# A nanobody interface with a Massilia host attachment protein

## The starting interface

The starting design is a nanobody (VHH) modelled against a host attachment protein from Massilia, whose sequence here may represent a single domain.

Target: MREKRMQTTWVIAADSSRARIFELEQDTSHLLEIEDMVNPEGRQTEREIEANQQHDVEMFSKQLGHYIDKACVEHRFDALTVIAPPKFLGLIRENLSDQSRRAVQEEIPKDIAWFEGHQIEEYLKARPH

Starting binder: QVQLVESGGGLVQTGDSLRLSCAASGRTSYITSMGWFRQAPGKERELVAAIDLDDGDKYYADFAKGRFTISRDNAKNMLYLRMSSLKPEDTAVYYCAARVELDPGRGGGYKEYWGQGTQVTVSS

Backbone model:
Amino acid sequence: MREKRMQTTWVIAADSSRARIFELEQDTSHLLEIEDMVNPEGRQTEREIEANQQHDVEMFSKQLGHYIDKACVEHRFDALTVIAPPKFLGLIRENLSDQSRRAVQEEIPKDIAWFEGHQIEEYLKARPH
Amino acid sequence: QVQLVESGGGLVQTGDSLRLSCAASGRTSYITSMGWFRQAPGKERELVAAIDLDDGDKYYADFAKGRFTISRDNAKNMLYLRMSSLKPEDTAVYYCAARVELDPGRGGGYKEYWGQGTQVTVSS
């Protein structure tokens, strides 16, 4: 027996160094941060990056994709908005299951994961629909 | 390897205007966005304004709308923040920041570079 619920939307603001995952409150349009995933390789100094030749960005996009796919199977969201720089947005898309991809309602090719959470919220509220 | 140097801060009175400048040098061709952030004592750093260098799209925090203007001079690699109608609550260290794509051909990472900051103090 299933109660009618409002649709649960997740907003993901990500880049190659960090993924911020929020649940959108339907009544207020506030973002409630539920995950802050950090890519340790993406926070390296320039010297450390020069010494490291691995493709850590692709590994991080796979990690994020697996997290999203698991959450999708567990029914933790019904819809996704994904915000990322264009290249990383493409990597996220490639690493999502078909089920997760179908949940994506909007993709925003912007580099804003470095903003504070309330300012990501301000950004989303100010956009044209 | 991007260096950012802010200037233009100082002590001013409520209602005054200031223009902050940020000079970018080094590997500036890979900068994808720039912005101004501020941090008051005991508060978290917050975005003031940002500009996307690919399409020129600008973002302003709610507190900055109508009072602050971000602009860029591509030829000089300069970022500006013109602040008007300053209030005591605008008192903070203002930081210039840049996002850089570090290896675009290999799907490389993004790195944030930050200036040392410039103090803006607005007296009553």

Numbering runs sequentially along each chain, without an antibody scheme. All structures and binding outcomes here are computed, and none is measured.

The binder's F37, A97, R99 and E112 surround target W114, while its L47, A50 and Y59 lie against target F115. Salt bridges join binder R99 to target D15 and D111, binder E101 to target K87, and binder D55 and D57 to target K110. Each step makes one or more replacements in the template, meaning the best design so far, and is compared with it.

## CDR3, CDR1 and the surfaces facing them

In step 1, L102E in the binder is expected to leave affinity about the same. This CDR3 leucine grazes target I49, and the glutamate grazes target Q53, so the position appears to contribute little either way. The template is unchanged.

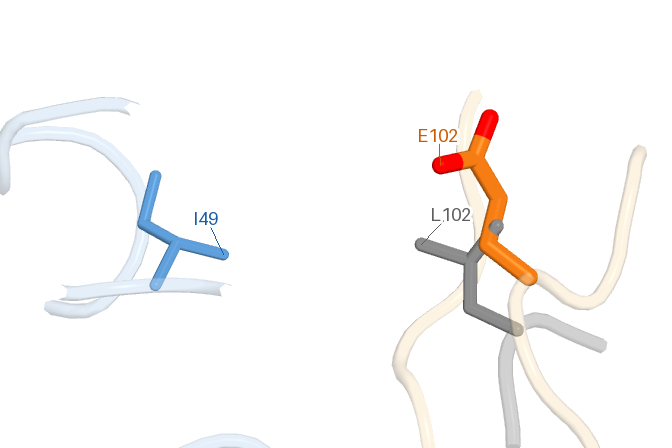
L102E near target I49, with the old side chain in gray, the new one in orange and target residues in blue. Only one of the repeated predictions is pictured each time, with dashes for its possible hydrogen bonds; some don't hold up in repeat predictions, and the text doesn't count them.

After R106T in step 2, the binder is predicted to bind much as before. The CDR3 arginine has no persistent partner, and threonine only brushes target Q54. There seems to be little to lose or gain, and the template keeps arginine.

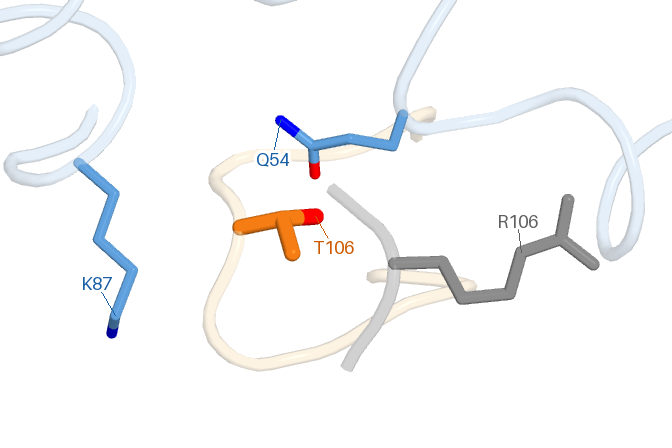
R106T with target Q54 and K87, the old binder superimposed on the new pose.

Step 3 introduces K111L in CDR3, and predicted affinity is greatly increased. Lysine lightly contacts target Q44 and E46, and leucine is similarly peripheral at target Q53. Elsewhere, binder E101 settles against target K87 and binder G107 gains a backbone hydrogen bond to target Q54, while backbone bonds to target K87 and S17 disappear. Leucine's own contacts do not explain the gain, which may come from a rearranged loop. This variant becomes the template.

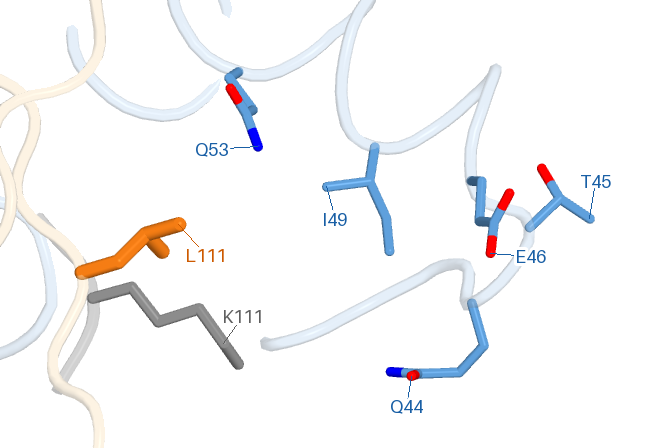
K111L with target Q44, T45, E46, I49 and Q53.

Carrying R106T+Y110I+E112M in step 4, the binder is predicted to attach less firmly. In the current template, R106 and E112 form salt bridges with target E94 and R18, respectively, and both are lost. Binder I110 preserves the tyrosine's contacts with target S16 and P85, and M112 still rests on target W114. The pose shifts, separating binder D62 from target E122. The missing charge pairs may contribute, but the effects of these CDR3 replacements cannot be separated. The template stands.

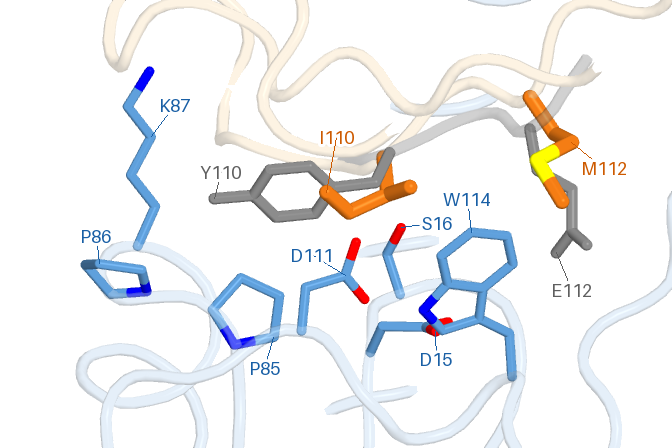
Y110I and E112M with target D15, S16, P85, P86, K87, D111 and W114.

In step 5, S33M+R106T+Y110I is expected to raise affinity. The CDR1 serine only skims target D111 and W114, whereas methionine lies against W114 and F115. Binder T106 trades the bridge to target E94 for light helix contacts, and I110 retains only a glancing contact with target S16. The pose shifts, pairing binder R27 with target E46 and E50 and parting binder E101 from target K87. A flexible, nonpolar methionine plausibly suits the aromatic rings, but this variant also differs from step 4 in keeping E112, so S33M is not isolated. All three replacements enter the template.

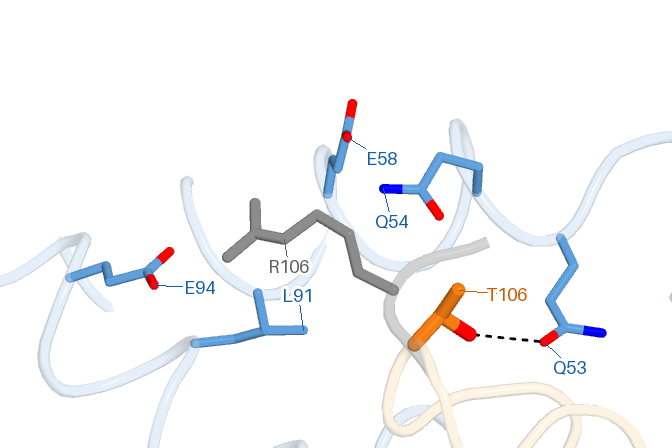
R106T with target Q53, Q54, E58, L91 and E94.

## Around target W114 and F115

After R99A in step 6, the binder is predicted to bind far more loosely. This CDR3 arginine pairs with target D15 and D111 while leaning on W114, and alanine has neither its charge nor its reach. The variant cannot be placed reliably on the target and is set aside.

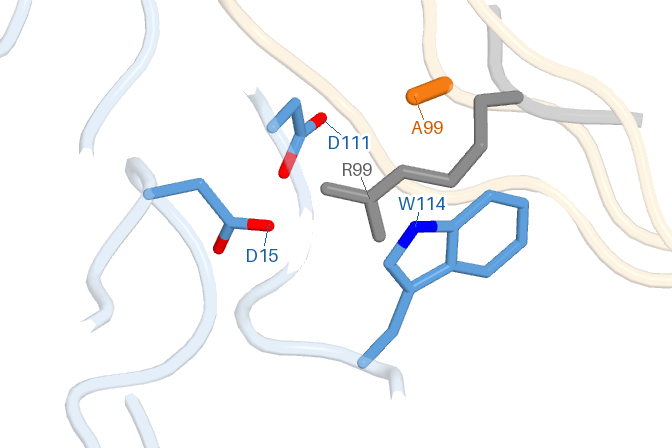
R99A with target D15, D111 and W114.

Step 7 introduces R99D+G108L+Y113F in CDR3, and computed affinity is greatly decreased. Aspartate would bring negative charge toward target D15 and D111, leucine adds bulk where glycine skirts target S16, Q53 and V57, and phenylalanine lacks the hydroxyl that probably bonds to target E46. With no dependable model of the complex, these explanations remain inferences. The template is retained.

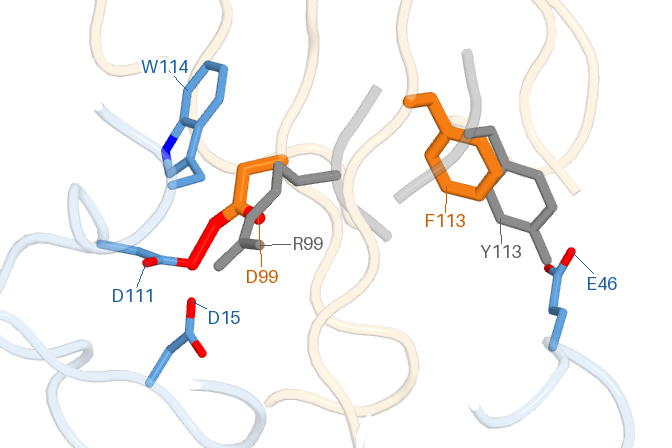
R99D and Y113F with target D15, E46, D111 and W114.

Carrying R99F+D103V+P104V in step 8, the binder is expected to attach much less firmly. Phenylalanine cannot reproduce the arginine's salt bridges, and the valines replace CDR3 residues that rest on target Q53 and graze target K87. The new pose is uncertain. Losing arginine could be sufficient, as step 6 suggests, and none of the replacements is kept.

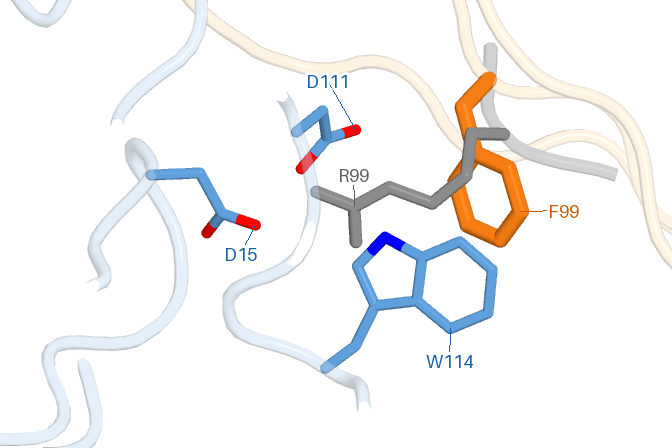
R99F with target D15, D111 and W114.

In step 9, E112Y in CDR3 is expected to lower affinity. Tyrosine keeps the glutamate's contact with target W114 and adds a hydrogen bond to target D15. However, binder R99 loses its bridge to D15, and binder M33 leaves target F115. The new bond may displace a more valuable interaction, and the template keeps E112.

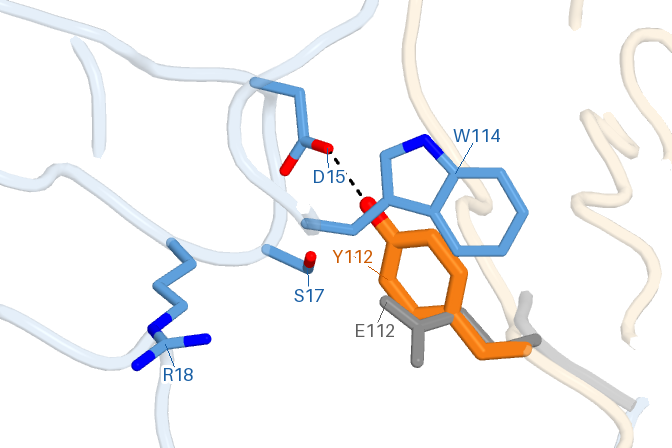
E112Y with target D15, S17, R18 and W114.

After Y59S in step 10, the modelled binder binds more loosely. The CDR2 tyrosine spans target I112, F115 and Y123, whereas serine reaches only F115. The pose shifts, and binder D52 gains a bridge to target K110 while binder R27 loses one to target E46. Poorer coverage of the hydrophobic patch is a plausible cause, and Y59 stays.

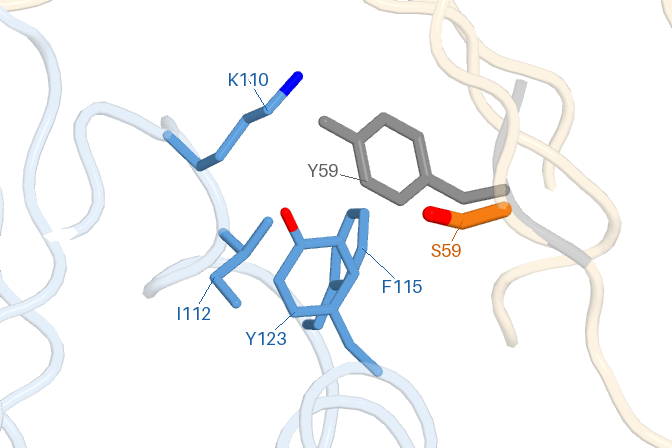
Y59S with target K110, I112, F115 and Y123.

## CDR3 across the helical and acidic surfaces

Step 11 introduces D103H, and predicted affinity roughly matches the template's. Histidine retains the aspartate's contact with target Q53 and also reaches E50. The added contact brings no evident benefit, and the replacement is not carried forward.

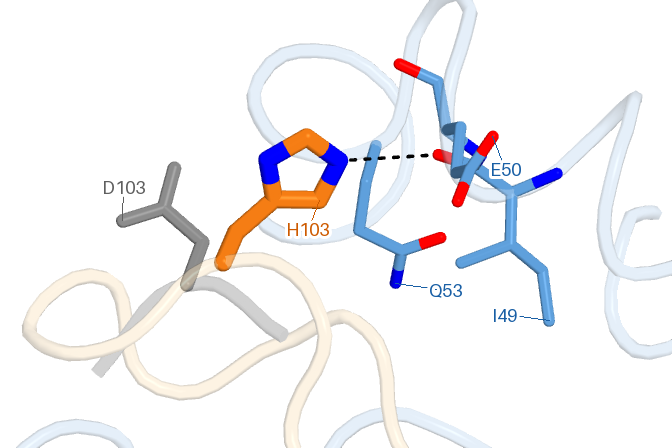
D103H with target I49, E50 and Q53.

Carrying R99Y in step 12, the binder is predicted to attach far less firmly. Tyrosine could in principle stack with target W114, but it offers no positive charge to target D15 and D111, and no reliable pose emerges. Bulk alone appears insufficient, and the template keeps arginine.

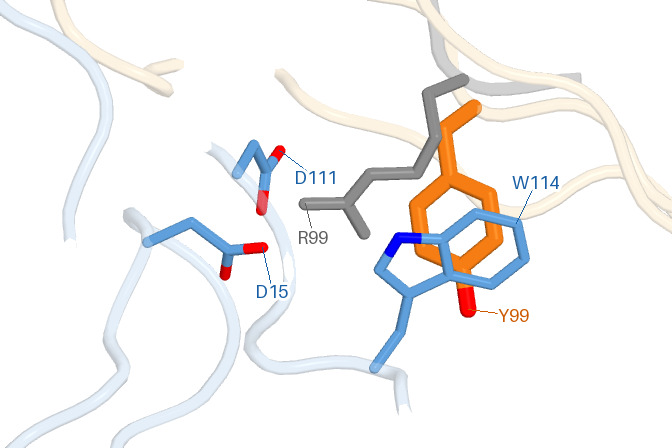
R99Y with target D15, D111 and W114.

In step 13, G105D is expected to leave affinity essentially intact. A faint contact with target K87 becomes a backbone hydrogen bond, though not a salt bridge, while binder L102 loses contact with target I49. These changes may offset each other, and the template is unchanged.

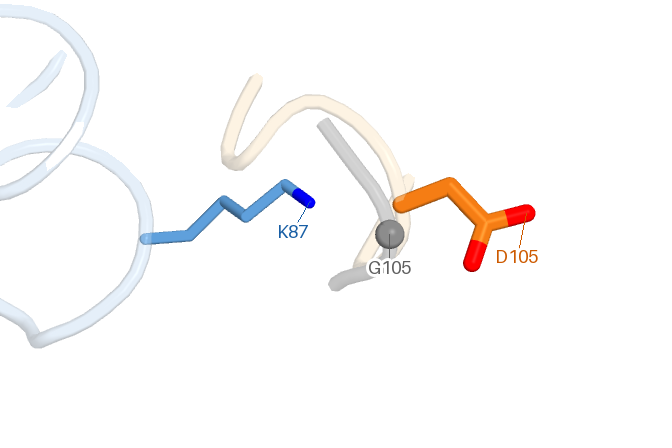
G105D with target K87.

After G107V in step 14, the binder is predicted to bind tighter. Glycine only brushes target S16, K87 and F88, whereas valine sits against K87 and forms a backbone hydrogen bond to target Q54. Binder E101 recovers its bridge to K87, and binder L102 moves from target E46 to Q53, although binder M33 and D103 lose contact with target F115 and Q53, respectively. Valine may both fill space and restrain the loop. This variant becomes the template.

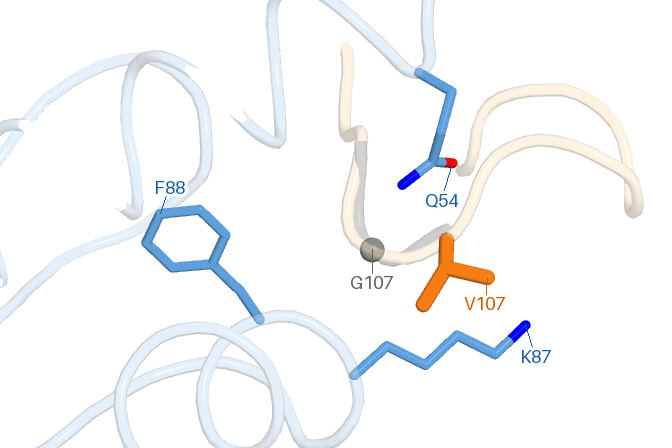
G107V with target Q54, K87 and F88.

Step 15 introduces G109V, and computed affinity is decreased. Glycine lightly contacts target S16 and V57, while valine presses against Q53 and V57. Binder L102 loses target Q53, and binder V107 loses its bond to target Q54, suggesting that the added bulk disturbs neighboring contacts. G109 is retained.

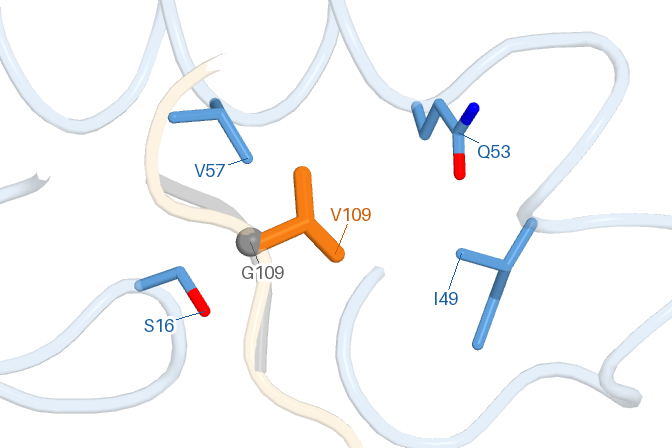
G109V with target S16, I49, Q53 and V57.

Carrying R99V in step 16, the binder is expected to attach much less firmly. Valine still meets target W114 and removes a positive charge near target R18, but the bridges to target D15 and D111 vanish. Binder M33, F37 and Y59 also lose contacts, and gains such as a bridge from binder D52 to target K110 do not compensate. Consistent with the other variants at this position, the arginine's charge pairing appears central. The template stands.

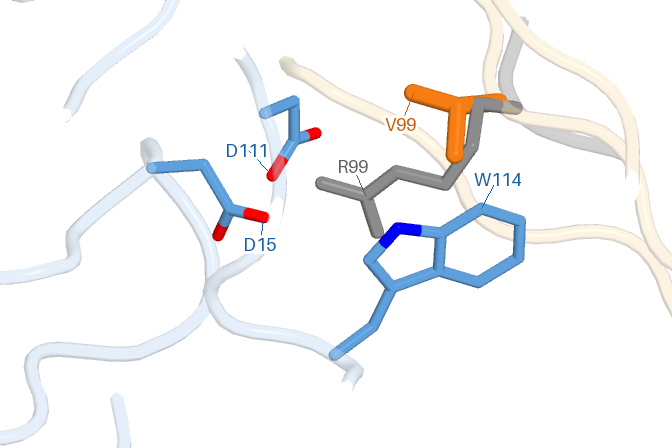
R99V with target D15, D111 and W114.

## The whole interface

The best design is the step 14 template, S33M+R106T+G107V+Y110I+K111L relative to the start. It is predicted to bind far better than the starting design, and its interface is modelled with confidence.

Final binder: QVQLVESGGGLVQTGDSLRLSCAASGRTSYITMMGWFRQAPGKERELVAAIDLDDGDKYYADFAKGRFTISRDNAKNMLYLRMSSLKPEDTAVYYCAARVELDPGTVGGILEYWGQGTQVTVSS

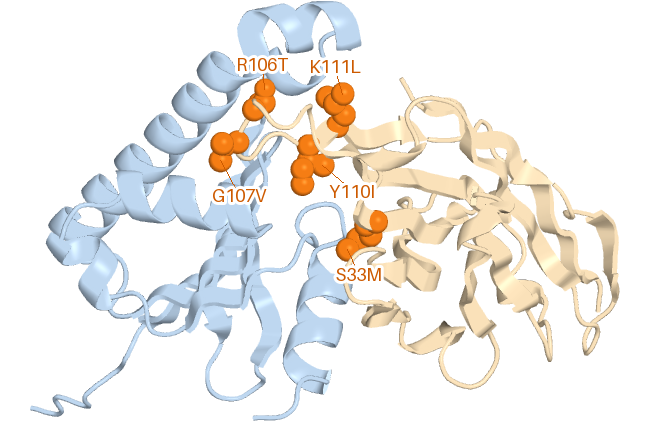
The final complex, with the target in pale blue, the binder in pale orange and side chains that differ from the start as orange spheres.

Above all, the predictions favor arginine at binder position 99, where it pairs with target D15 and D111 and lies against W114. They also favor tyrosine at binder 59, covering target I112, F115 and Y123, and glutamate at binder 112, beside target R18 and W114. Binder F37 and L47 add nonpolar contact, while binder D55, D57 and E101 meet target lysines, although none of these is varied.

Within CDR3, the predictions favor leucine at 111 and valine at 107. Methionine at 33 in CDR1 appears to suit the aromatic patch, but is supported only together with T106 and I110. The changes to avoid are removing R99, shrinking Y59 to serine, and adding bulk at 109 or 112, where a new local contact can come at the expense of established ones.